# Editing a nanobody against HypD, side chain by side chain

The starting design is a 121-residue nanobody that sits on a largely helical surface of HypD, a hydrogenase maturation factor from Rhodobacter capsulatus. Every structure here is computed, and every effect on binding is estimated from those models rather than measured.

HypD sequence: MKFASEFRDPALAKGLLAEIARLADQIGATAEKPVHIMEICGGHTHSIFRYGLDKLIHPGIEFIHGPGCPVCVLPRARVDECIEIAGRPEVIFCTFGDAMRVPGSKLSLMQAKAAGADIRMVYSPLDALELARRNPGREVVFFGLGFETTTPSTALAIQQAAREGLANFSVFCNHITVPEPIRALLDDPYMRLDGFIGPGHVSMVIGIHPYDFIAEDYGKPLVVAGFEPTDLLQSVLMVLRQISQGRAAIENQYARVVPEHGNRVSLAAIADVYERRPSFEWRGLGEIDASGLRIRAAYRAHDAEEKFGVGYAGQRAAVEEAEGCACGAVMTGRMKPVACAQFGKGCTPEMPLGALMVSSEGACAAYWQYGGARAAE

Starting nanobody: EVQLVESGGRLVRTGGSLRLSCAASGFKFSWLGMGWFRQAPGKEREVVASINHRGSQTYHADFVKGRFTISRDNAKNTVYLQMNSLKPEDTAVYYCAKDFFWVNSGPLDWWGQGTQVTVSS

Predicted starting complex, target first:
């Protein structure tokens, strides 16, 4: 597939846009009664705004930005629990850098670090594992954050720690899954979703069949898509074809990269280390059944929730969203970022009030960077 | 807690029929794929059949195709294996298993205790 920074193949892009417009007109999609297509992955959200696809595409097609950004859905309570663990004098707390600025109820991890907590930015769970080897008198805790794209590497680190008998390495597991929040959104009577652009990177791990329920139970088409503009345009066209034909199926536009059944080695590691939680909290979405992962009893020595008695192994306090923050409404598509009273004022990338302004894949950050602003509604 | 309880295994004659059941609890049964596996003494565990969450897609191993049928009843949280035209080589312990994801490609994350099927001449 071609890589383009300004539509590497402009003739193909024009042809795809013309076909999308023809099908949109055929199915009666208008700006007043649009077809709603959710892009699940934050990488697709970023590409749509970078190339202005939301402005170039037929006005009867409306993109809905999905919950596929792990920083964006990180609850304030989980940040508070990270800070509780990191505040212990024996702990070295290891995290990916993009999580450090997410606001908790009082502090972010970055502010806790400035206040004296031993918090270290790492680039993989293997960095944290090495810290545990080098610091046998300390408790090294890795913050396990992310969807199925990142879940296997954390699992491999846990497996390696177990093989070595490395008792001072543990994970505060906040790994989550993609299909379950989509089910929750489809069950929401206020959400109107006509089709989906499925995640590219997650699907490399889990394949396409975990999405079958979307077509079979809800009658909605889903196309797993690549990240180039023509991949996205072709995937939109494929969704519209299904709608026009009155059918719903899971299609793989990104078959050059995404295997139908996923990655066998990654799936084996996930199944060995984790089990599904009965429910799990998502920022802006509430509790979602079977959507979070916890470390299995066989690896309990490496489960920081169990080791420190926090989170789901402890007593969880209710934590409300920051006053004036509309992240929940933005994440569920009820509000555009520019309609938020705090956008560009109390909430900026330099001074984020909510999680959607922290990650470049968050809707508020994307609007800020690419000027996707619209009139406030 | 996840539980998978197999039943229905017994002694049958060659050419006979048998229906295995697996009662499931402790998870969202209607969200996940299920499978039947078997293991004879001294042999590796092998896939017999699998079924997606809705029952709309099934797989049957070549050595049982046309003789065995997997099905499920989501109202009863139960998966079945109908076994017809049984042969002595079908003698094994039959296990029910659940999928972590709907993926017929590998490791299942929970196994039942199994039910013995013995096929006599």
């Amino acid at each position: 597939m071609k890589f383009a920074s300004e539509f590497r193949d402009p003739a193909l892009a024009k042809g795809l846009l013309a076909e999308i417009a023809r099908l949109a007109d055929q199915i009666g999609a208008t700006a007043e009664k649009p077809v709603h297509i959710m892009e699940i992955c934050g990488g697709h959200t970023h590409s749509i705004f970078r190339y202005g696809l939301d402005k170039l595409i037929h006005p009867g097609i409306e993109f809905i930005h999905g919950p596929g950004c792990p920083v964006c859905v990180l609850p304030r309570a989980r940040v508070d629990e990270c800070i509780e663990i990191a505040g212990r004098p024996e702990v070295i707390f290891c995290t990916f850098g993009d999580a450090m600025r997410v606001p908790g109820s009082k502090l972010s991890l970055m502010q806790a670090k400035a206040a004296g907590a031993d918090i270290r930015m790492v680039y993989s769970p293997l960095d944290a594992l090495e810290l545990a080897r080098r610091n046998p008198g300390r408790e090294v805790v890795f913050f396990g954050l992310g969807f199925e794209t990142t879940t296997p590497s954390t699992a491999l680190a846990i497996q390696q720690a177990a093989r070595e008998g490395l008792a001072n390495f543990s994970v505060f597991c906040n790994h989550i899954t993609v299909p379950e929040p989509i089910r929750a959104l489809l069950d929401d009577p206020y959400m109107r979703l006509d089709g989906f652009i499925g995640p590219g990177h997650v699907s490399m791990v889990i394949g396409i069949h975990p999405y079958d329920f979307i077509a079979e139970d809800y009658g909605k088409p889903l196309v797993v898509a690549g990240f180039e503009p023509t991949d996205l345009l072709q995937s939109v066209l494929m969704v519209l074809r299904q709608i026009s034909q009155g059918r719903a199926a899971i299609e793989n536009q990104y078959a050059r990269v995404v295997p139908e059944h996923g990655n066998r080695v990654s799936l084996a590691a996930i199944a060995d280390v984790y089990e599904r939680r009965p429910s799990f909290e998502w920022r802006g979405l509430g509790e979602i059944d079977a959507s979070g992962l916890r470390i299995r009893a066989a690896y309990r020595a490496h489960d920081a929730e169990e080791k420190f008695g926090v989170g789901y192994a402890g007593q969880r306090a209710a934590v409300e969203e920051a006053e004036g923050c509309a992240c929940g409404a933005v994440m569920t598509g009820r509000m555009k970022p520019v309609a938020c009273a705090q956008f560009g004022k109390g909430c900026t990338p330099e001074m984020p009030l909510g999680a959607l302004m922290v990650s470049s894949e968050g809707a508020c950050a994307a609007y800020w960077q690419y000027g996707g602003a619209r009139a406030a509604e | 807690e996840v539980q998978l309880v197999e039943s229905g295994g017994r002694l049958v004659r060659t050419g006979g029929s048998l229906r295995l059941s697996c009662a499931a609890s402790g998870f969202k049964f209607s969200w996940l794929g299920m499978g039947w596996f078997r293991q004879a003494p001294g042999k590796e565990r092998e896939v017999v059949a699998s079924i997606n969450h809705r029952g709309s897609q099934t797989y049957h191993a070549d050595f049982v195709k046309g003789r065995f049928t997997i099905s499920r009843d989501n109202a009863k949280n139960t998966v079945y294996l109908q076994m017809n035209s049984l042969k002595p080589e079908d003698t094994a312990v039959y296990y029910c298993a659940k999928d972590f994801f709907w993926v017929n490609s590998g490791p299942l994350d929970w196994w039942g205790q199994g039910t013995q099927v013995t096929v006599s001449s």

Residues are numbered sequentially along each chain, not by an antibody scheme.

All three binding loops reach the target. In CDR1, Lys28 forms a salt bridge with HypD's Asp289, and Trp31 lies against Arg183, Asp289 and Ala290. CDR2 gathers polar side chains around the target's acidic Glu216 and Asp217. CDR3 sets Phe100 and Phe101 into a mostly hydrophobic patch that includes HypD's Ile206, Leu267, Ile270 and Leu293, while the loop's Asp109 pairs with the target's Arg296.

## Mutant 1: Arginine in place of Asn52

With arginine in place of Asn52 in CDR2, predicted affinity is far lower. The asparagine hydrogen-bonds to HypD's Glu216, whereas the mutant cannot be placed reliably on the target. A positive charge looks like a natural partner for glutamate, but arginine may be too long for this spot. The starting design remains the parent sequence, the best so far and the base for the next edit.

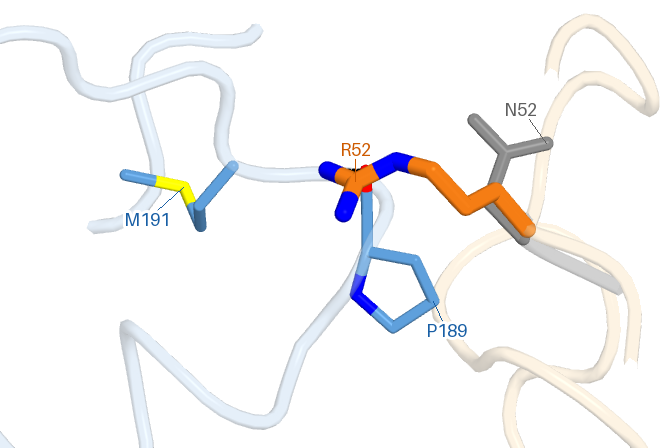
Arginine (new, orange) in place of Asn52 (old, gray), with the old binder overlaid on the new pose and HypD's Pro189 and Met191 in blue. Here and below, any dashes link polar atoms that lie close in one sampled model; the text counts only contacts that most of the models share.

## Mutant 2: Asparagine in place of His53

Asparagine in place of His53 is computed to be probably unfavorable. This CDR2 histidine rests against the target's Phe213 and hydrogen-bonds to Asp217. The mutant's pose is too uncertain to read contacts from, but asparagine, though able to hydrogen-bond, has no ring to offer Phe213. Histidine stays.

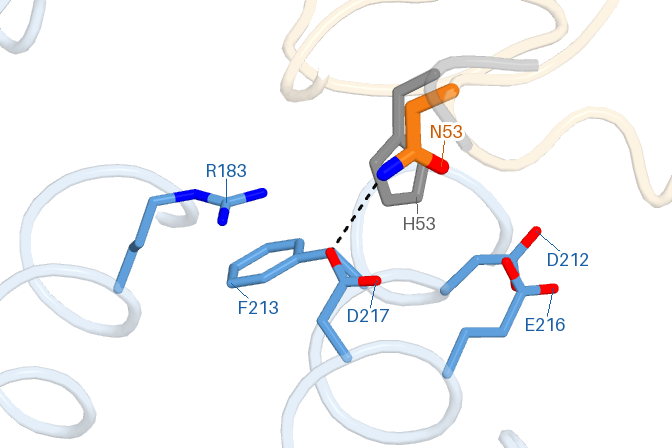
Asparagine in place of His53, with HypD's Arg183, Asp212, Phe213, Glu216 and Asp217.

## Mutant 3: Aspartate in place of Val103

Aspartate in place of Val103 in CDR3 leaves predicted affinity about the same. Valine only grazes HypD's Ile206, Pro210 and His261. Aspartate settles against the target's His209, and the nanobody's neighboring Trp102 gains contact with Pro179 and a hydrogen bond to Glu180. These additions bring no clear benefit, and the edit is set aside.

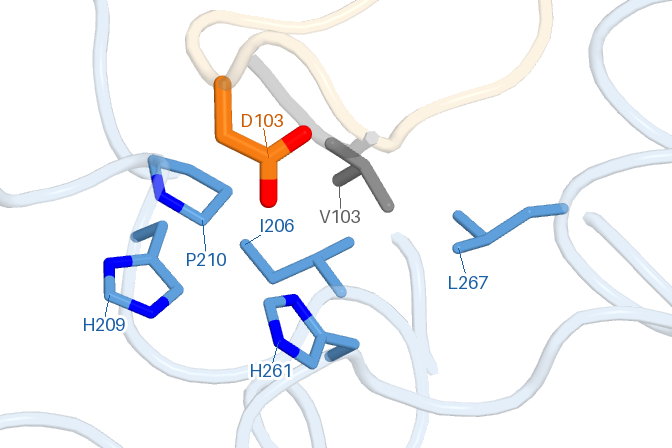
Aspartate in place of Val103, with HypD's Ile206, His209, Pro210 and His261.

## Mutant 4: Phenylalanine in place of Leu32, threonine in place of Val103

Together, phenylalanine in place of Leu32 and threonine in place of Val103 are expected to enhance affinity. In CDR1, Leu32 has no consistent partner, but the phenylalanine reaches HypD's Arg276. In CDR3, threonine gives up valine's glancing contacts and makes no lasting ones. An aromatic ring can lie comfortably along an arginine, which makes Phe32 a plausible source of the gain, though neither edit is tested alone. Both enter the parent sequence.

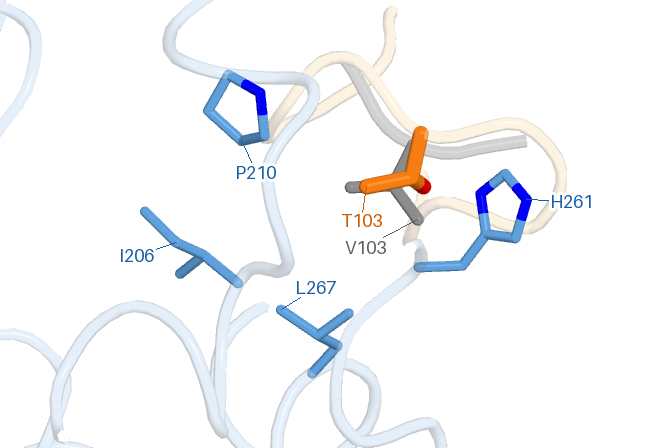
Threonine in place of Val103, with HypD's Ile206, Pro210, His261 and Leu267.

## Mutant 5: Lysine in place of Phe101

Lysine in place of Phe101 is computed to be strongly unfavorable. In the parent sequence, this CDR3 ring nestles among the target's Ile206, Pro210 and Leu267. With lysine, no dependable binding pose emerges. The likely reason is that the edit removes hydrophobic packing and brings a charge among side chains that cannot compensate for it. The edit is dropped.

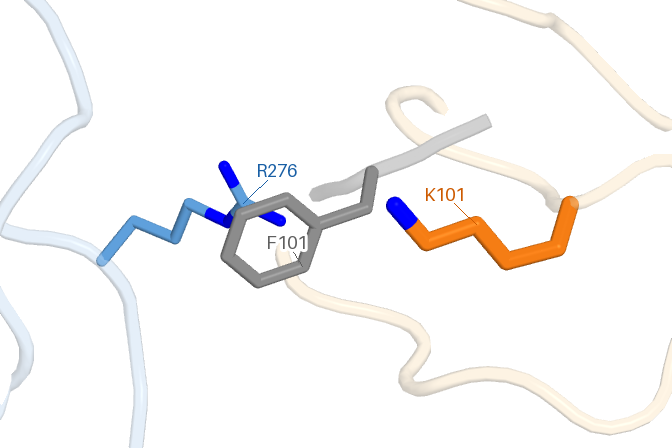
Lysine in place of Phe101, with the old binder overlaid on the new pose and HypD's Arg276 shown.

## Mutant 6: Tryptophan in place of Phe101

Predicted affinity is lower with tryptophan in place of Phe101. The larger ring keeps HypD's Ile206 and Leu267, loses Pro210, and reaches Glu148, Thr177 and Ile270. Elsewhere, the nanobody's Asp109 gains a salt bridge to Arg296, but its Phe100 stops leaning on Arg276 and its Arg54 loses a hydrogen bond to the Glu216 backbone. Making room for the extra bulk may unsettle the rest of the interface. The parent sequence is unchanged.

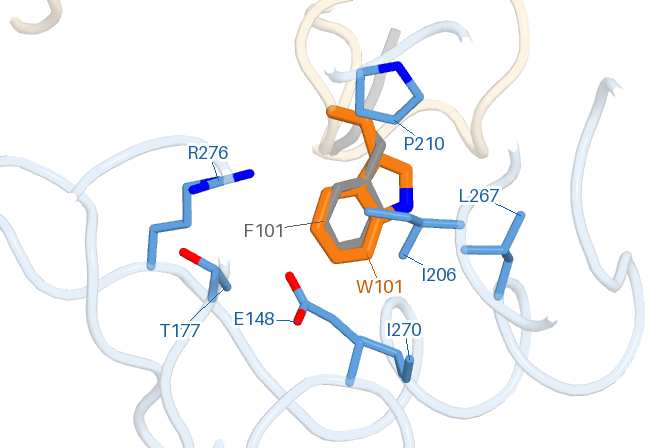
Tryptophan in place of Phe101, with HypD's Glu148, Thr177, Ile206, Pro210, Leu267 and Ile270.

## Mutant 7: Asparagine in place of Thr103

Asparagine in place of Thr103 is computed to be roughly neutral. Where threonine has no stable contact, asparagine hydrogen-bonds to the backbone of HypD's Ile206 and touches His261 and Leu267. Further along CDR3, however, Pro107 leaves the target's Leu267 and Ala271, and Asp109 loses its backbone hydrogen bond to Arg296. Gains and losses may simply cancel, and threonine is retained.

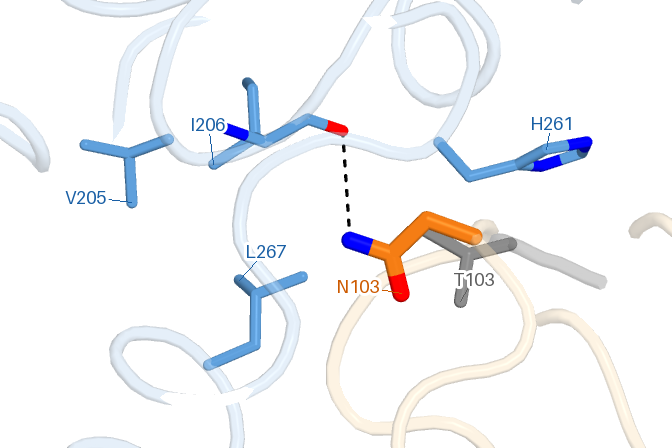
Asparagine in place of Thr103, with HypD's Val205, Ile206, His261 and Leu267.

## Mutant 8: Tyrosine in place of Phe101

Tyrosine in place of Phe101 is expected to enhance affinity. The ring preserves the contacts with HypD's Ile206, Pro210 and Leu267, and now also meets Glu148 and hydrogen-bonds to it. Tyrosine seems well suited to a hydrophobic patch with an acid at its edge, adding a hydroxyl without lysine's charge or tryptophan's bulk. This mutant becomes the parent sequence.

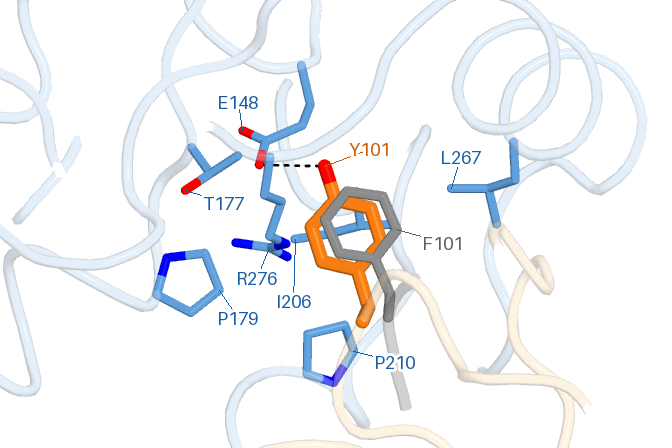
Tyrosine in place of Phe101, with HypD's Glu148, Ile206, Pro210 and Leu267.

## Mutant 9: Asparagine in place of Trp31, tryptophan in place of Leu108

Combining asparagine in place of Trp31 with tryptophan in place of Leu108 is expected to reduce affinity. In CDR1, Trp31 covers the target's Arg183, Asp289 and Ala290. Asparagine offers only a hydrogen bond to Arg183, and the nanobody's Lys28 also loses its packing against Asp289. Position 108 in CDR3 just brushes HypD's Ala271 with either side chain. Losing the broad CDR1 ring is the likelier cause, although the two edits are not separated. Neither is kept.

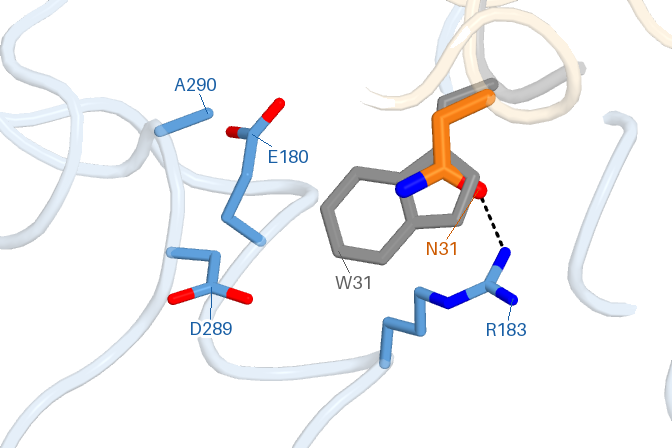
Asparagine in place of Trp31, with HypD's Glu180, Arg183, Asp289 and Ala290.

## Mutant 10: Lysine in place of Gln57

With lysine in place of Gln57, predicted affinity is essentially unchanged. This CDR2 position trades a hydrogen bond to HypD's Glu216 for salt bridges to Asp212 and Glu216. The charges match, but surface salt bridges often repay little more than the cost of shedding water, which may be the case here. Glutamine stays.

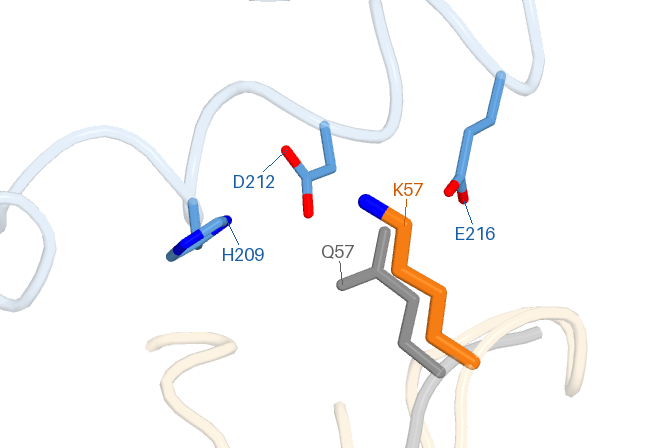
Lysine in place of Gln57, with HypD's His209, Asp212 and Glu216.

## Mutant 11: Serine in place of Trp102, phenylalanine in place of Leu108

Serine in place of Trp102 and phenylalanine in place of Leu108, both in CDR3, give a far higher predicted affinity. Trp102 presses against the target's Arg183 and Phe213, while serine only skims His209, Pro210 and Phe213. Phe108, like leucine, hardly reaches HypD's Ala271. The nanobody's Trp110 gains contact with Glu275, but its Tyr101 loses Leu267 and its Gln57 no longer bonds to Glu216.

These contacts do not explain so large a gain. A small residue at 102 might relieve crowding, but neither edit can be credited alone. Both are carried into the parent sequence.

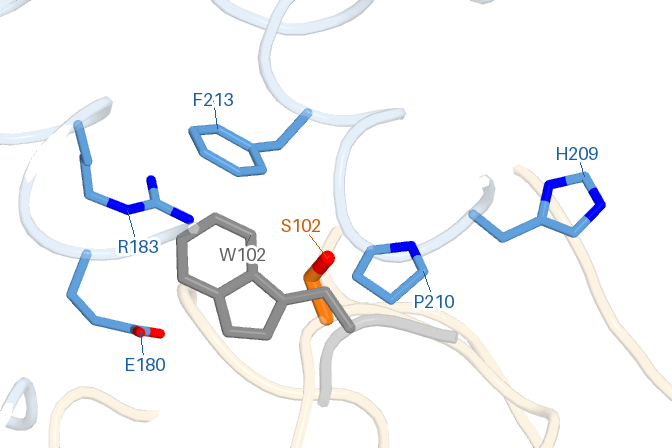
Serine in place of Trp102, with HypD's Arg183, His209, Pro210 and Phe213.

## Mutant 12: Valine in place of both Tyr101 and Pro107

Valine in place of both Tyr101 and Pro107 is expected to reduce affinity sharply. Tyr101 hydrogen-bonds to HypD's Glu148 and lies against Glu148, Pro179, Ile206 and Pro210, of which valine retains only Pro210. At 107, valine keeps proline's contact with the target's Leu267 but not Ala271. The nanobody's Phe100 also loses its packing with Arg276 and Leu293. Valine is probably too short to fill the tyrosine's site, and removing proline may loosen CDR3 as well. Both edits are discarded.

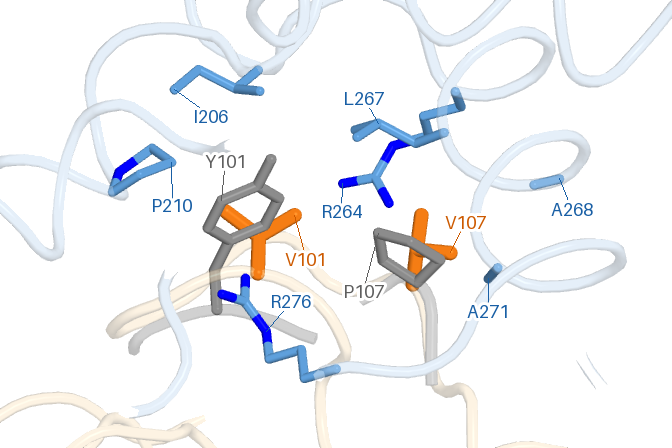
Valine in place of Tyr101 and Pro107, with HypD's Ile206, Pro210, Leu267, Ala271 and Arg276.

## Mutant 13: Lysine in place of Arg54

Lysine in place of Arg54 makes no appreciable difference to predicted affinity. Either CDR2 side chain lies along the target's Glu216, hydrogen-bonds to its backbone and forms a salt bridge with Asp217, so a long, positive residue appears sufficient. The nanobody's Glu1 also comes near HypD's like-charged Glu275. The parent sequence keeps arginine.

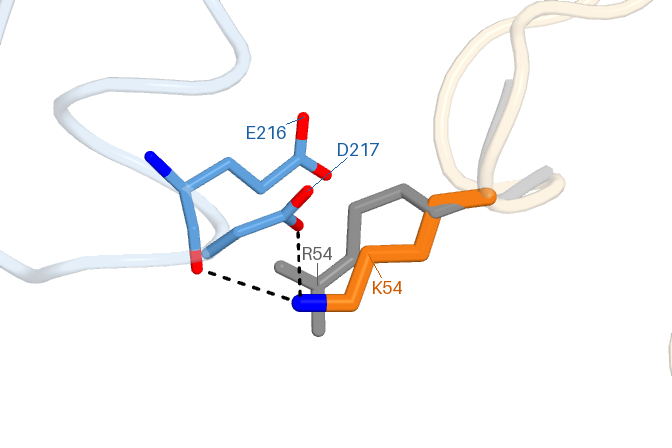
Lysine in place of Arg54, with HypD's Glu216 and Asp217.

## Mutant 14: Lysine in place of Arg54, methionine in place of Pro107

Pairing lysine in place of Arg54 with methionine in place of Pro107 is computed to be unfavorable. Lysine holds the hydrogen bond and salt bridge, though it no longer packs against HypD's Glu216. Methionine touches the target's Leu267 and Ala268, where proline touches Leu267 and Ala271. Because the lysine edit is neutral alone, methionine is the likely cause, perhaps because a flexible chain cannot shape CDR3 as proline's ring does. Neither edit is adopted.

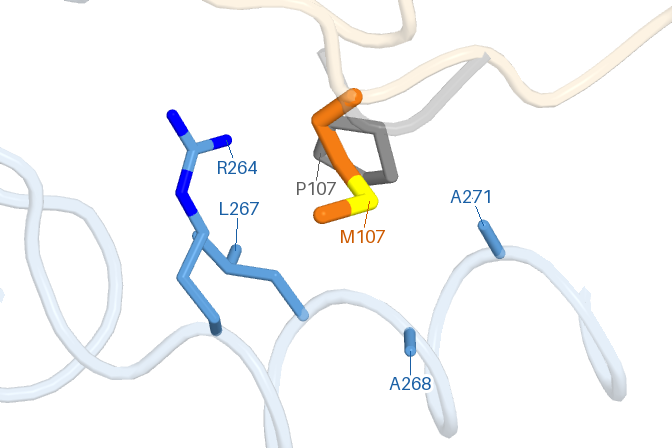
Methionine in place of Pro107, with HypD's Arg264, Leu267, Ala268 and Ala271.

## The best design and what HypD wants

Mutant 11 is the best of the series, with far higher predicted affinity than the starting design. It differs from the start by Phe32, Tyr101, Ser102, Thr103 and Phe108.

Final nanobody: EVQLVESGGRLVRTGGSLRLSCAASGFKFSWFGMGWFRQAPGKEREVVASINHRGSQTYHADFVKGRFTISRDNAKNTVYLQMNSLKPEDTAVYYCAKDFYSTNSGPFDWWGQGTQVTVSS

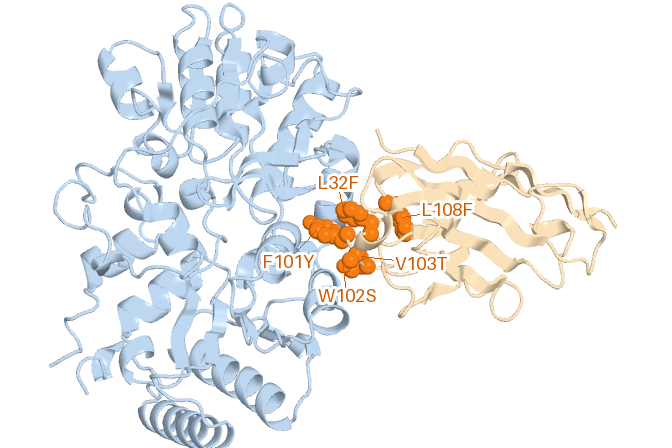
The final complex, with HypD in pale blue, the nanobody in pale orange and the side chains that differ from the start as orange spheres.

The predictions favor an interface built on aromatic rings. Tyrosine is the best residue tried at nanobody position 101, where it covers HypD's Ile206 and Pro210 and bonds to Glu148. Beside it, Phe100 rests on the target's Ile270, Arg276 and Leu293, while Pro107 meets Leu267 and Ala271. In CDR1, the favored designs carry Trp31 against HypD's Arg183 and Asp289, and Phe32 against Arg276.

Facing the acidic Glu216 and Asp217, the models favor a polar CDR2, with asparagine at 52, probably histidine at 53, and either arginine or lysine at 54. Nanobody positions 57 and 103 tolerate the polar and charged residues tried, but extra contacts there bring no predicted gain. Serine at 102 and phenylalanine at 108 are favored as a pair.

The predictions argue against arginine at 52 and against lysine or tryptophan at 101. On the less direct evidence of paired edits, they also discourage shrinking the aromatic side chains at 31 and 101 or replacing Pro107.